# Mutating a minibinder against a PAS fold-4 protein

The target is a PAS fold-4 domain-containing protein from Domibacillus.

Target sequence: MDYTYKENNQNINNNTIDYKNLIAGPNRFVFKFVKKDNDFIHTFIEGEFLEKLGLSPSHIIGKSLHEFLPENQANQKHKFYELAWNGVPVNYEGYINGFHYLASLTPVVINSKIIEVNSIAIDITEYRKNSMKIQ

Starting binder: MSKEKKEKAREIAKELNEILEVLKKYGALELDKPPEDASLEELKNVFVAYFIVAVQMKGGGVNPKKAKKLLKKAEKIAKKLKEAE

Here is the predicted structure of the unmutated complex.
């Protein structure tokens, strides 16, 4: 299931379109994590949106959620990380430092074993502000 | 921005809204459509959000034929975004 995201991106790129350039951009960041003991450790993070959140890769790589997020936010995100680690692709909304974002977590499966979770966070602040104003 | 670029952006926004309406119908994503004056970068950002949700909809096994159709539509939009810069 997780290979569907990578496979679809690669298949699309091989045919006519470079989706890598569309995925990369100033309003997004990508990240990866693995499960270690009963926690999740971030192994990769990159993208300009991360800087808008007031975060840097050095504060996140090698860290768990609770090491850089307030407890309530970390606890909520940990539940989604667990779903993804158990093979369920997950989308969720988060909020950090005035920004709303959409996170997409996709488990990477090799030989029927989940080896990591590949993820992207997308700035959706402009669309959340408009929705709240409509209400 | 030129008249031509504004018209292309509006066309792209309309096609993105069609994808959003399908995603909302299946409970996969709940967001407002892009604003009428969305820039190309805003449209790219919206496209990426809708694209990754559609990929997960296909990979999650929920209505994979509908997700495949959405991804084919997304391919057309990606080409228009690349052509518009």
């Amino acid at each position: 299931m997780d290979y569907t995201y990578k496979e679809n991106n690669q298949n699309i790129n091989n045919n006519t379109i470079d989706y890598k350039n569309l995925i990369a951009g100033p309003n997004r960041f990508v990240f990866k994590f693995v499960k270690k003991d009963n926690d999740f450790i971030h192994t990769f993070i990159e993208g300009e949106f991360l800087e808008k959140l007031g975060l840097s890769p050095s504060h996140i790589i090698g860290k768990s959620l609770h090491e850089f997020l307030p407890e309530n936010q970390a606890n909520q995100k940990h539940k989604f990380y667990e779903l993804a680690w158990n093979g369920v692709p997950v989308n969720y909304e988060g909020y950090i430092n005035g920004f709303h974002y959409l996170a997409s977590l996709t488990p990477v499966v090799i030989n029927s074993k989940i080896i990591e979770v590949n993820s992207i966070a997308i700035d959706i602040t402009e669309y959340r502000k408009n929705s709240m104003k409509i209400q | 921005m030129s008249k031509e670029k504004k018209e292309k952006a509006r066309e792209i926004a309309k096609e993105l809204n069609e994808i959003l309406e399908v995603l909302k119908k299946y409970g996969a994503l709940e967001l407002d459509k892009p604003p009428e004056d969305a820039s190309l970068e805003e449209l790219k950002n919206v496209f990426v959000a809708y694209f990754i949700v559609a990929v997960q909809m296909k990979g999650g096994g929920v209505n994979p034929k509908k997700a495949k159709k959405l991804l084919k539509k997304a391919e057309k939009i990606a080409k228009k975004l690349k052509e518009a810069e």

All structures and binding outcomes here are computational predictions, and none has been measured.

## Glu41→Trp and Asn45→Tyr

In the starting binder, our first reference, Glu41 on helix 2 rests against target Pro26 and forms a salt bridge with target Arg28. Nearby Asn45 hydrogen-bonds to that arginine and the backbone of target Asp123.

This mutant is predicted to impair binding severely and has no reliable pose. Two bulky aromatics probably disrupt the polar network.

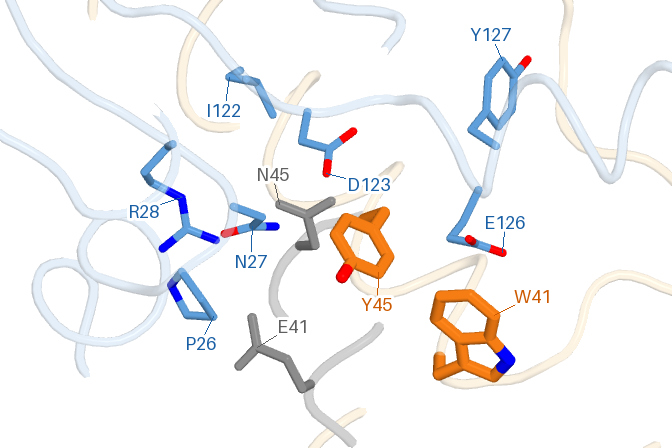
Glu41→Trp and Asn45→Tyr, with old side chains gray, new ones orange, and target residues including Pro26, Arg28 and Asp123 blue. Throughout, dashed lines are the polar contacts of just the one model drawn; only those that persist from model to model count as bonds in the text.

## Asp32→Asn and Ala49→Gly

Asp32, in the binder's loop, touches target Ser131, while Ala49 on helix 2 meets target Ile122.

Predicted binding is greatly impaired, leaving the pose uncertain. Glycine may loosen the helix, though the lost charge could also matter.

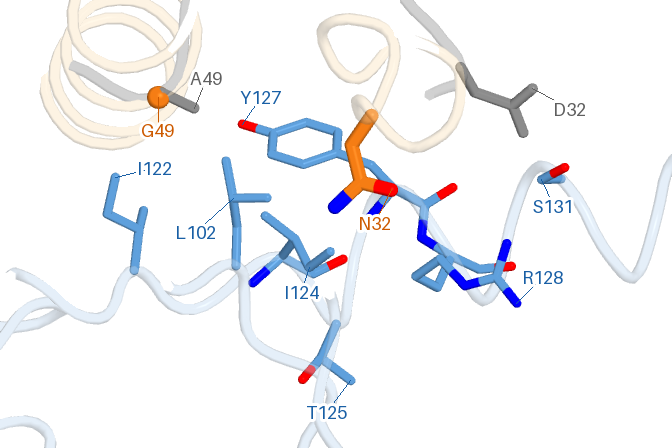
Asp32→Asn and Ala49→Gly, overlaid on the reference pose near target Ile122 and Ser131.

## Leu29→Tyr and Val55→Ile

The binder's loop residue Leu29 sits against target Leu102, and Val55 on helix 2 against target Tyr5.

Enlarging both is predicted to impair binding sharply. Crowding is plausible, but there is no trustworthy pose to show it.

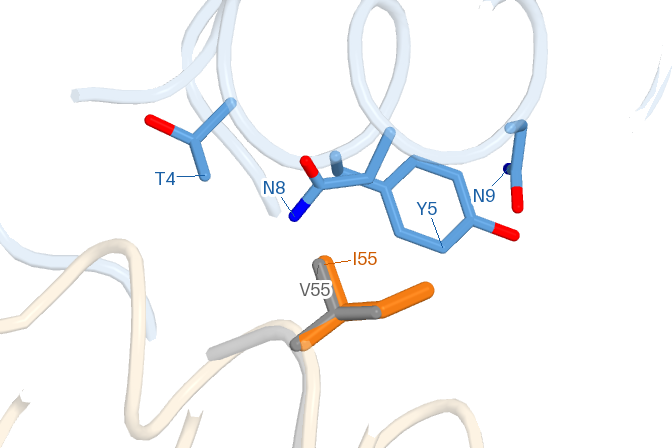
Val55→Ile, overlaid on the reference pose near target Tyr5 and Asn8.

## Leu31→Phe and Val53→Ile

Binder Leu31, in the loop, leans on target Ile124. Val53 on helix 2 only grazes target Asn91 and Leu102.

The pair is predicted to impair binding. Both positions stay hydrophobic, and without a dependable pose the cause is unclear.

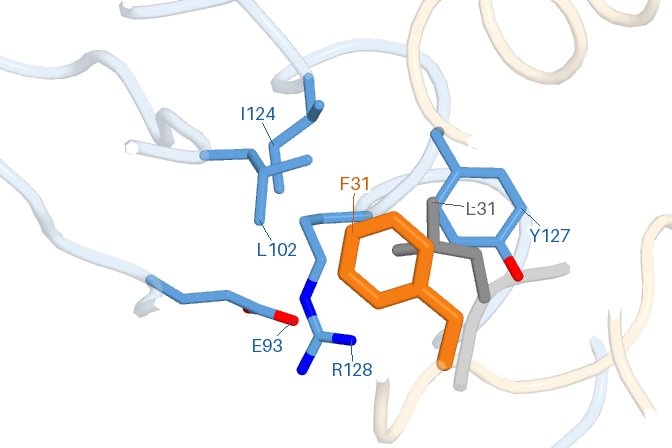
Leu31→Phe beside target Leu102, Ile124 and Tyr127.

## Pro35→Asn and Val53→Ile

The same helix mutation now accompanies one at Pro35, a binder loop residue that brushes target Tyr127 and Asn130.

Modelled binding is heavily impaired, with no convincing pose. Val53→Ile appears in both setbacks, which makes it suspect, but it is not tested alone.

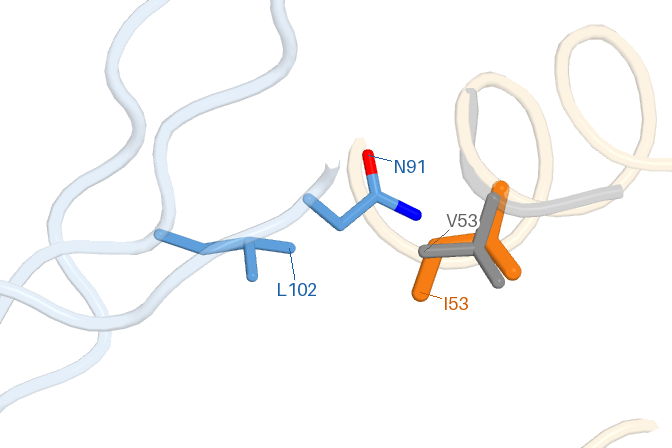
Val53→Ile, overlaid on the reference pose near target Asn91 and Leu102.

## Ala49→Lys and Phe51→Ala

On binder helix 2, Ala49 contacts target Ile122, and Phe51 just reaches target Asn9.

The prediction is a large impairment of binding, with the binder's placement unresolved. A long, charged lysine may fit poorly against isoleucine, although the missing ring could contribute.

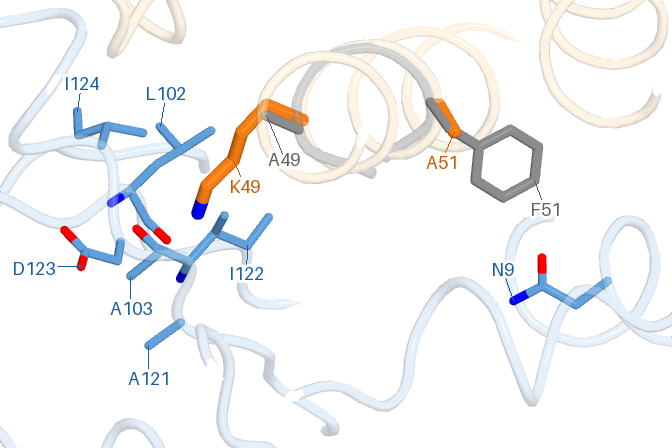
Ala49→Lys and Phe51→Ala, overlaid on the reference pose near target Ile122 and Asn9.

## Glu41→Thr and Gly60→Gln

Binder Glu41 contacts target Pro26 and Arg28, whereas Gly60, farther along helix 2, has no lasting partner.

These mutations are predicted to impair binding. No clear pose emerges, but threonine's inability to form the salt bridge is a possible cause.

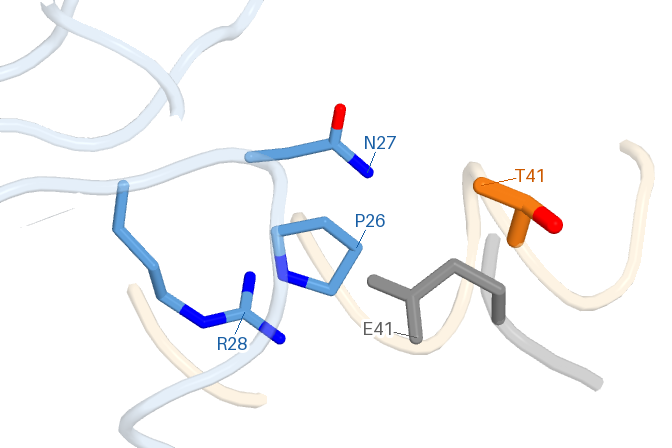
Glu41→Thr beside target Pro26, Asn27 and Arg28.

## Pro34→Ile and Asn45→Gln

Pro34 in the binder's loop lightly touches target Tyr127. Asn45 on helix 2 hydrogen-bonds to target Arg28 and Asp123.

This mutant is predicted to improve binding greatly and becomes the reference. In a shifted pose, Gln45 lies against target Asp123, Ile124 and Glu126 and hydrogen-bonds to the backbone of Thr125, Glu126 and Tyr127. Its extra methylene probably lets the amide reach the start of this target helix, where backbone groups often lack partners.

Binder Glu41 leaves target Pro26 and Arg28 for Glu126, and binder Asp32 gains a salt bridge to target Arg128. Ile34 makes no consistent contact, but removing proline may reshape the loop, so the credit belongs to the pair.

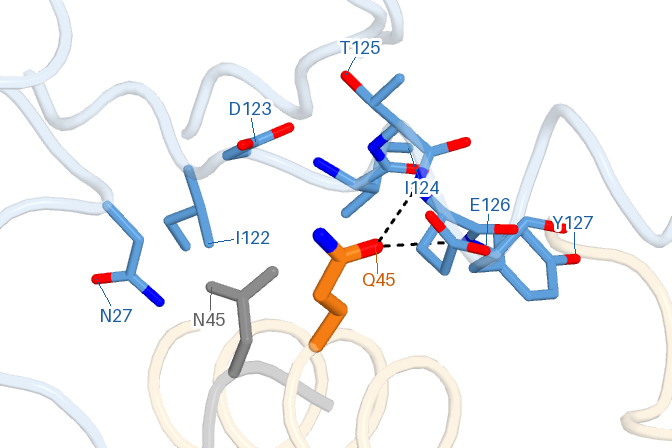
Asn45→Gln beside target Asp123 through Tyr127.

## Asp32→Tyr and Gly59→Ile

Binder Asp32 now pairs with target Arg128 and makes a backbone hydrogen bond to target Tyr127. Gly59 on helix 2 has no regular contact.

Binding is predicted to be strongly impaired. Tyr32 keeps the backbone bond and meets target Ser131, while Ile59 skims target Thr106. The salt bridge disappears as the binder shifts, along with packing against target Leu22, Asn91 and Glu93. The new contacts seem too little to compensate.

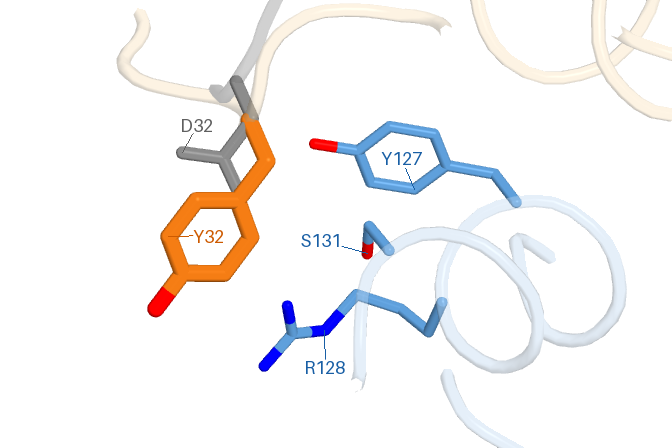
Asp32→Tyr beside target Tyr127, Arg128 and Ser131.

## Glu42→Thr and Gln56→Arg

On binder helix 2, Glu42 touches target Glu126, Tyr127 and Asn130. Gln56 rests on target Pro89 and hydrogen-bonds to Asn91, Ser104, Thr106 and the Leu105 backbone.

Together, the mutations greatly impair predicted binding. Thr42 retains target Tyr127 and a hydrogen bond to Asn130 but loses Glu126. Arg56 bonds to target Ser104, Thr106 and Asn118, giving up Pro89, Asn91 and Leu105. Arginine may be too long for its site, and threonine too short.

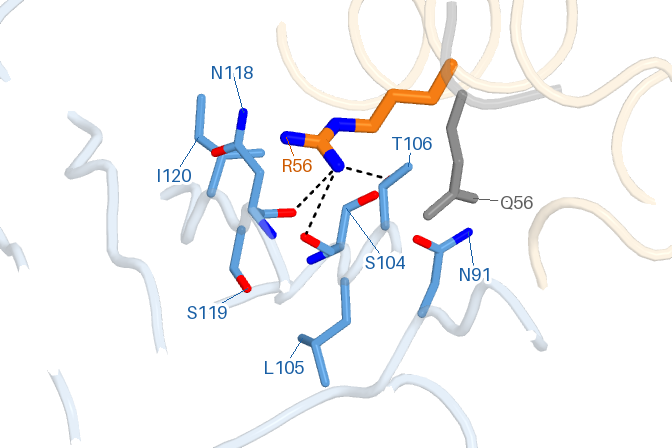
Gln56→Arg among target Asn91, Ser104, Thr106 and Asn118.

## Asp32→Asn and Leu71→Ala

This mutant neutralizes binder Asp32, the partner of target Arg128, and trims Leu71, a helix 3 residue with no stable target contact.

Computed binding is severely impaired, and the pose is unreliable. Either the lost salt bridge or looser packing within the binder could be responsible.

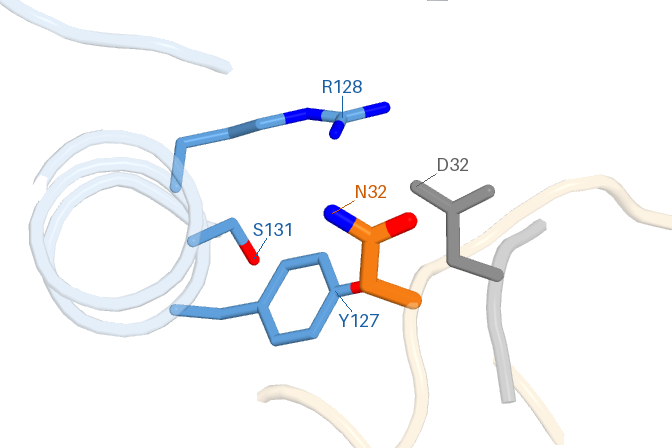
Asp32→Asn beside target Tyr127, Arg128 and Ser131.

## Leu29→Ser and Phe47→Leu

Binder Leu29 meets target Leu102, while Phe47 on helix 2 covers target Tyr19 and Leu22.

The smaller side chains are predicted to impair binding substantially. Ser29 only grazes target Asn91, and Leu47 holds no contact. The binder slides into new backbone hydrogen bonds with target Pro89 and Asn91, which apparently cannot replace the hydrophobic packing.

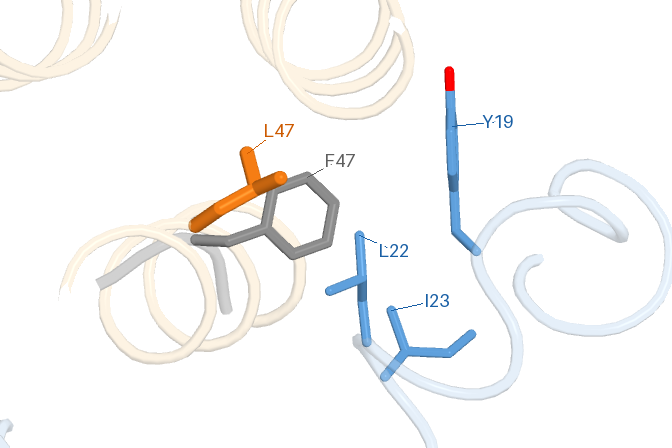
Phe47→Leu beside target Tyr19, Leu22 and Ile23.

## Gln45→Arg and Glu75→Tyr

Binder Gln45 bonds to the target backbone from Thr125 to Tyr127, and Glu75 on helix 3 touches target Tyr19.

A major impairment of binding is predicted, with no credible pose. Arginine's side chain cannot accept hydrogen bonds as glutamine's does, which may matter here, though Tyr75 could share the blame.

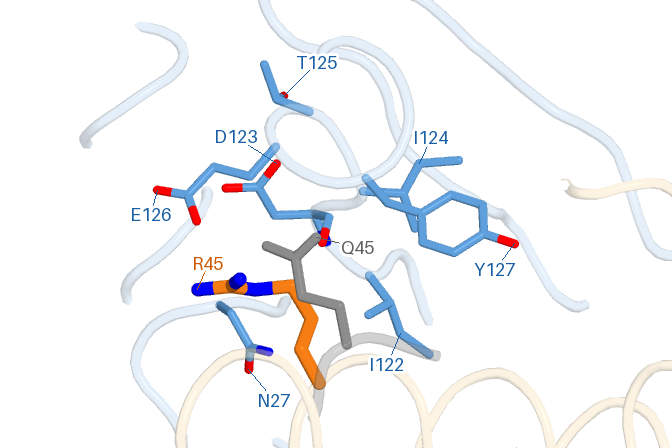
Gln45→Arg beside target Asp123 through Tyr127.

## Pro35→Lys and Phe51→Leu

In the reference, loop residue Pro35 has no persistent contact, and Phe51 on helix 2 lies against target Tyr19 and Ile23.

The mutant is predicted to improve binding and takes over as the reference. Lys35 runs along target Asn130, Ser131 and Lys133, hydrogen-bonding to the backbones of Asn130 and Lys133. The pose adjusts, and binder Asp37 also bonds to target Asn130.

Leu51 loses the ring's contacts, so the gain plausibly comes from lysine reaching carbonyls at the end of the target helix, although neither mutation is tested separately.

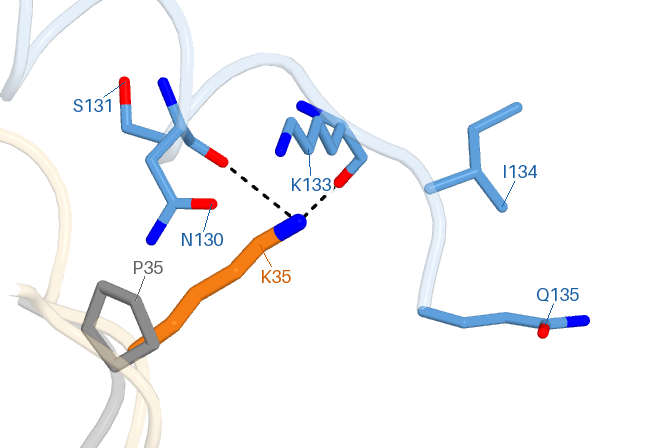
Pro35→Lys near target Asn130, Ser131 and Lys133, with the previous binder overlaid on the new pose.

## Leu31→Trp and Gly59→Gln

Binder Leu31 now rests on target Tyr127, while Gly59 still lacks a partner.

Predicted binding is essentially unchanged, so the reference stays. Trp31 hydrogen-bonds to target Glu93 and touches Leu102, Ile124 and Tyr127, and Gln59 reaches target Met1. However, the shifted binder loses its salt bridge to target Arg128 and its Leu29 contact with target Leu102, perhaps cancelling the gains.

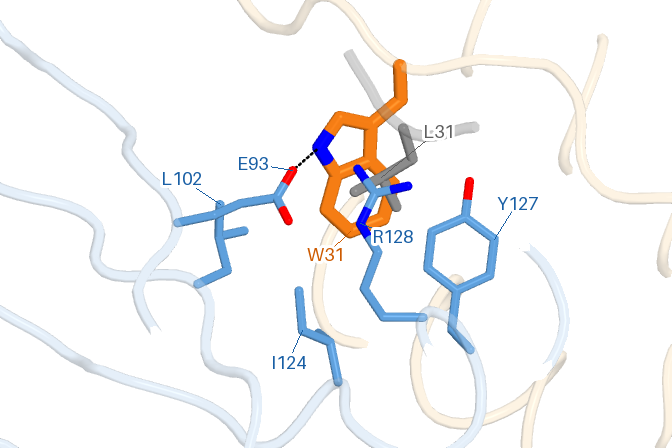
Leu31→Trp among target Glu93, Leu102, Ile124 and Tyr127.

## Leu31→Trp and Val48→Ala

Tryptophan again replaces the binder leucine beside target Tyr127, now alongside a mutation of Val48, which contacts target Ile122 from helix 2.

Binding is predicted to stay about the same, and neither mutation is kept. Trp31 repeats its contacts, and Ala48 meets target Ile23. The same salt bridge and Leu29 contact vanish, suggesting that tryptophan trades one set of interactions for another.

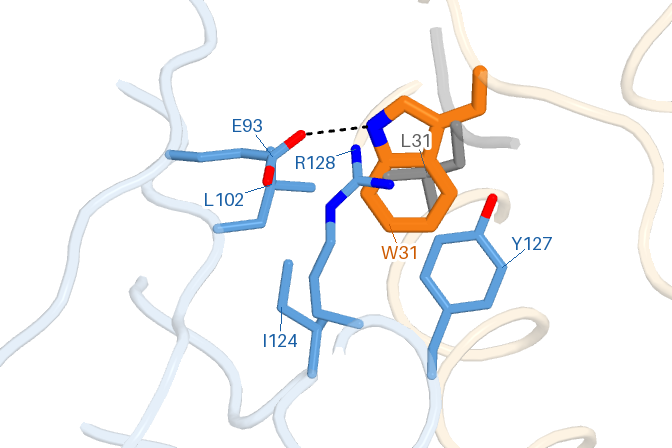
Leu31→Trp near target Glu93, Leu102, Tyr127 and Arg128.

## The resulting binder

The best design carries Pro34→Ile, Pro35→Lys, Asn45→Gln and Phe51→Leu, which together are predicted to improve binding greatly over the start, with a confidently modelled interface.

Final sequence: MSKEKKEKAREIAKELNEILEVLKKYGALELDKIKEDASLEELKQVFVAYLIVAVQMKGGGVNPKKAKKLLKKAEKIAKKLKEAE

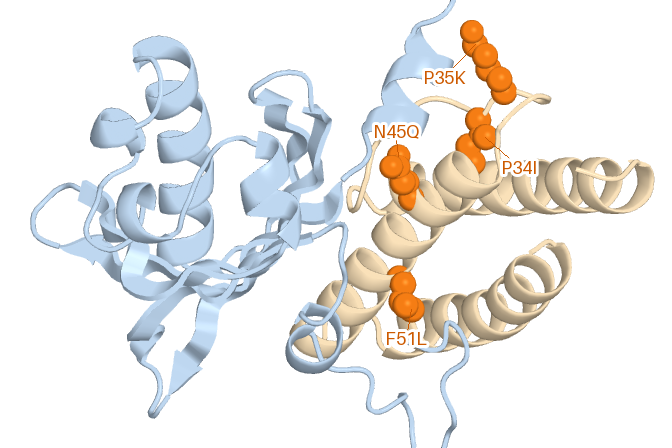
The final complex, with the target pale blue, the binder pale orange and the mutated side chains as orange spheres.

## What this target wants

The predictions favor hydrogen bonds at both ends of the target helix spanning Thr125 to Ser131, supplied by glutamine at binder position 45 and lysine at 35. Between them, binder Asp32 pairs with target Arg128, and binder Asp37 and Glu42 bond to target Asn130. Another binder glutamine, Gln56, engages the polar strand residues around target Ser104.

They also favor aliphatic packing: binder Leu31, Ile34 and Val46 around target Tyr127, Leu29 on target Leu102, and Val48 and Ile52 on target Ile122.

Because the mutations come in pairs, the warnings are tentative. The predictions argue against arginine at binder position 45 or 56, removing the charge at 32, shrinking 29 and 47, glycine or lysine at 49, and isoleucine at 53. Extra contacts from a larger side chain, as at 31, may bring no predicted gain when they displace existing ones.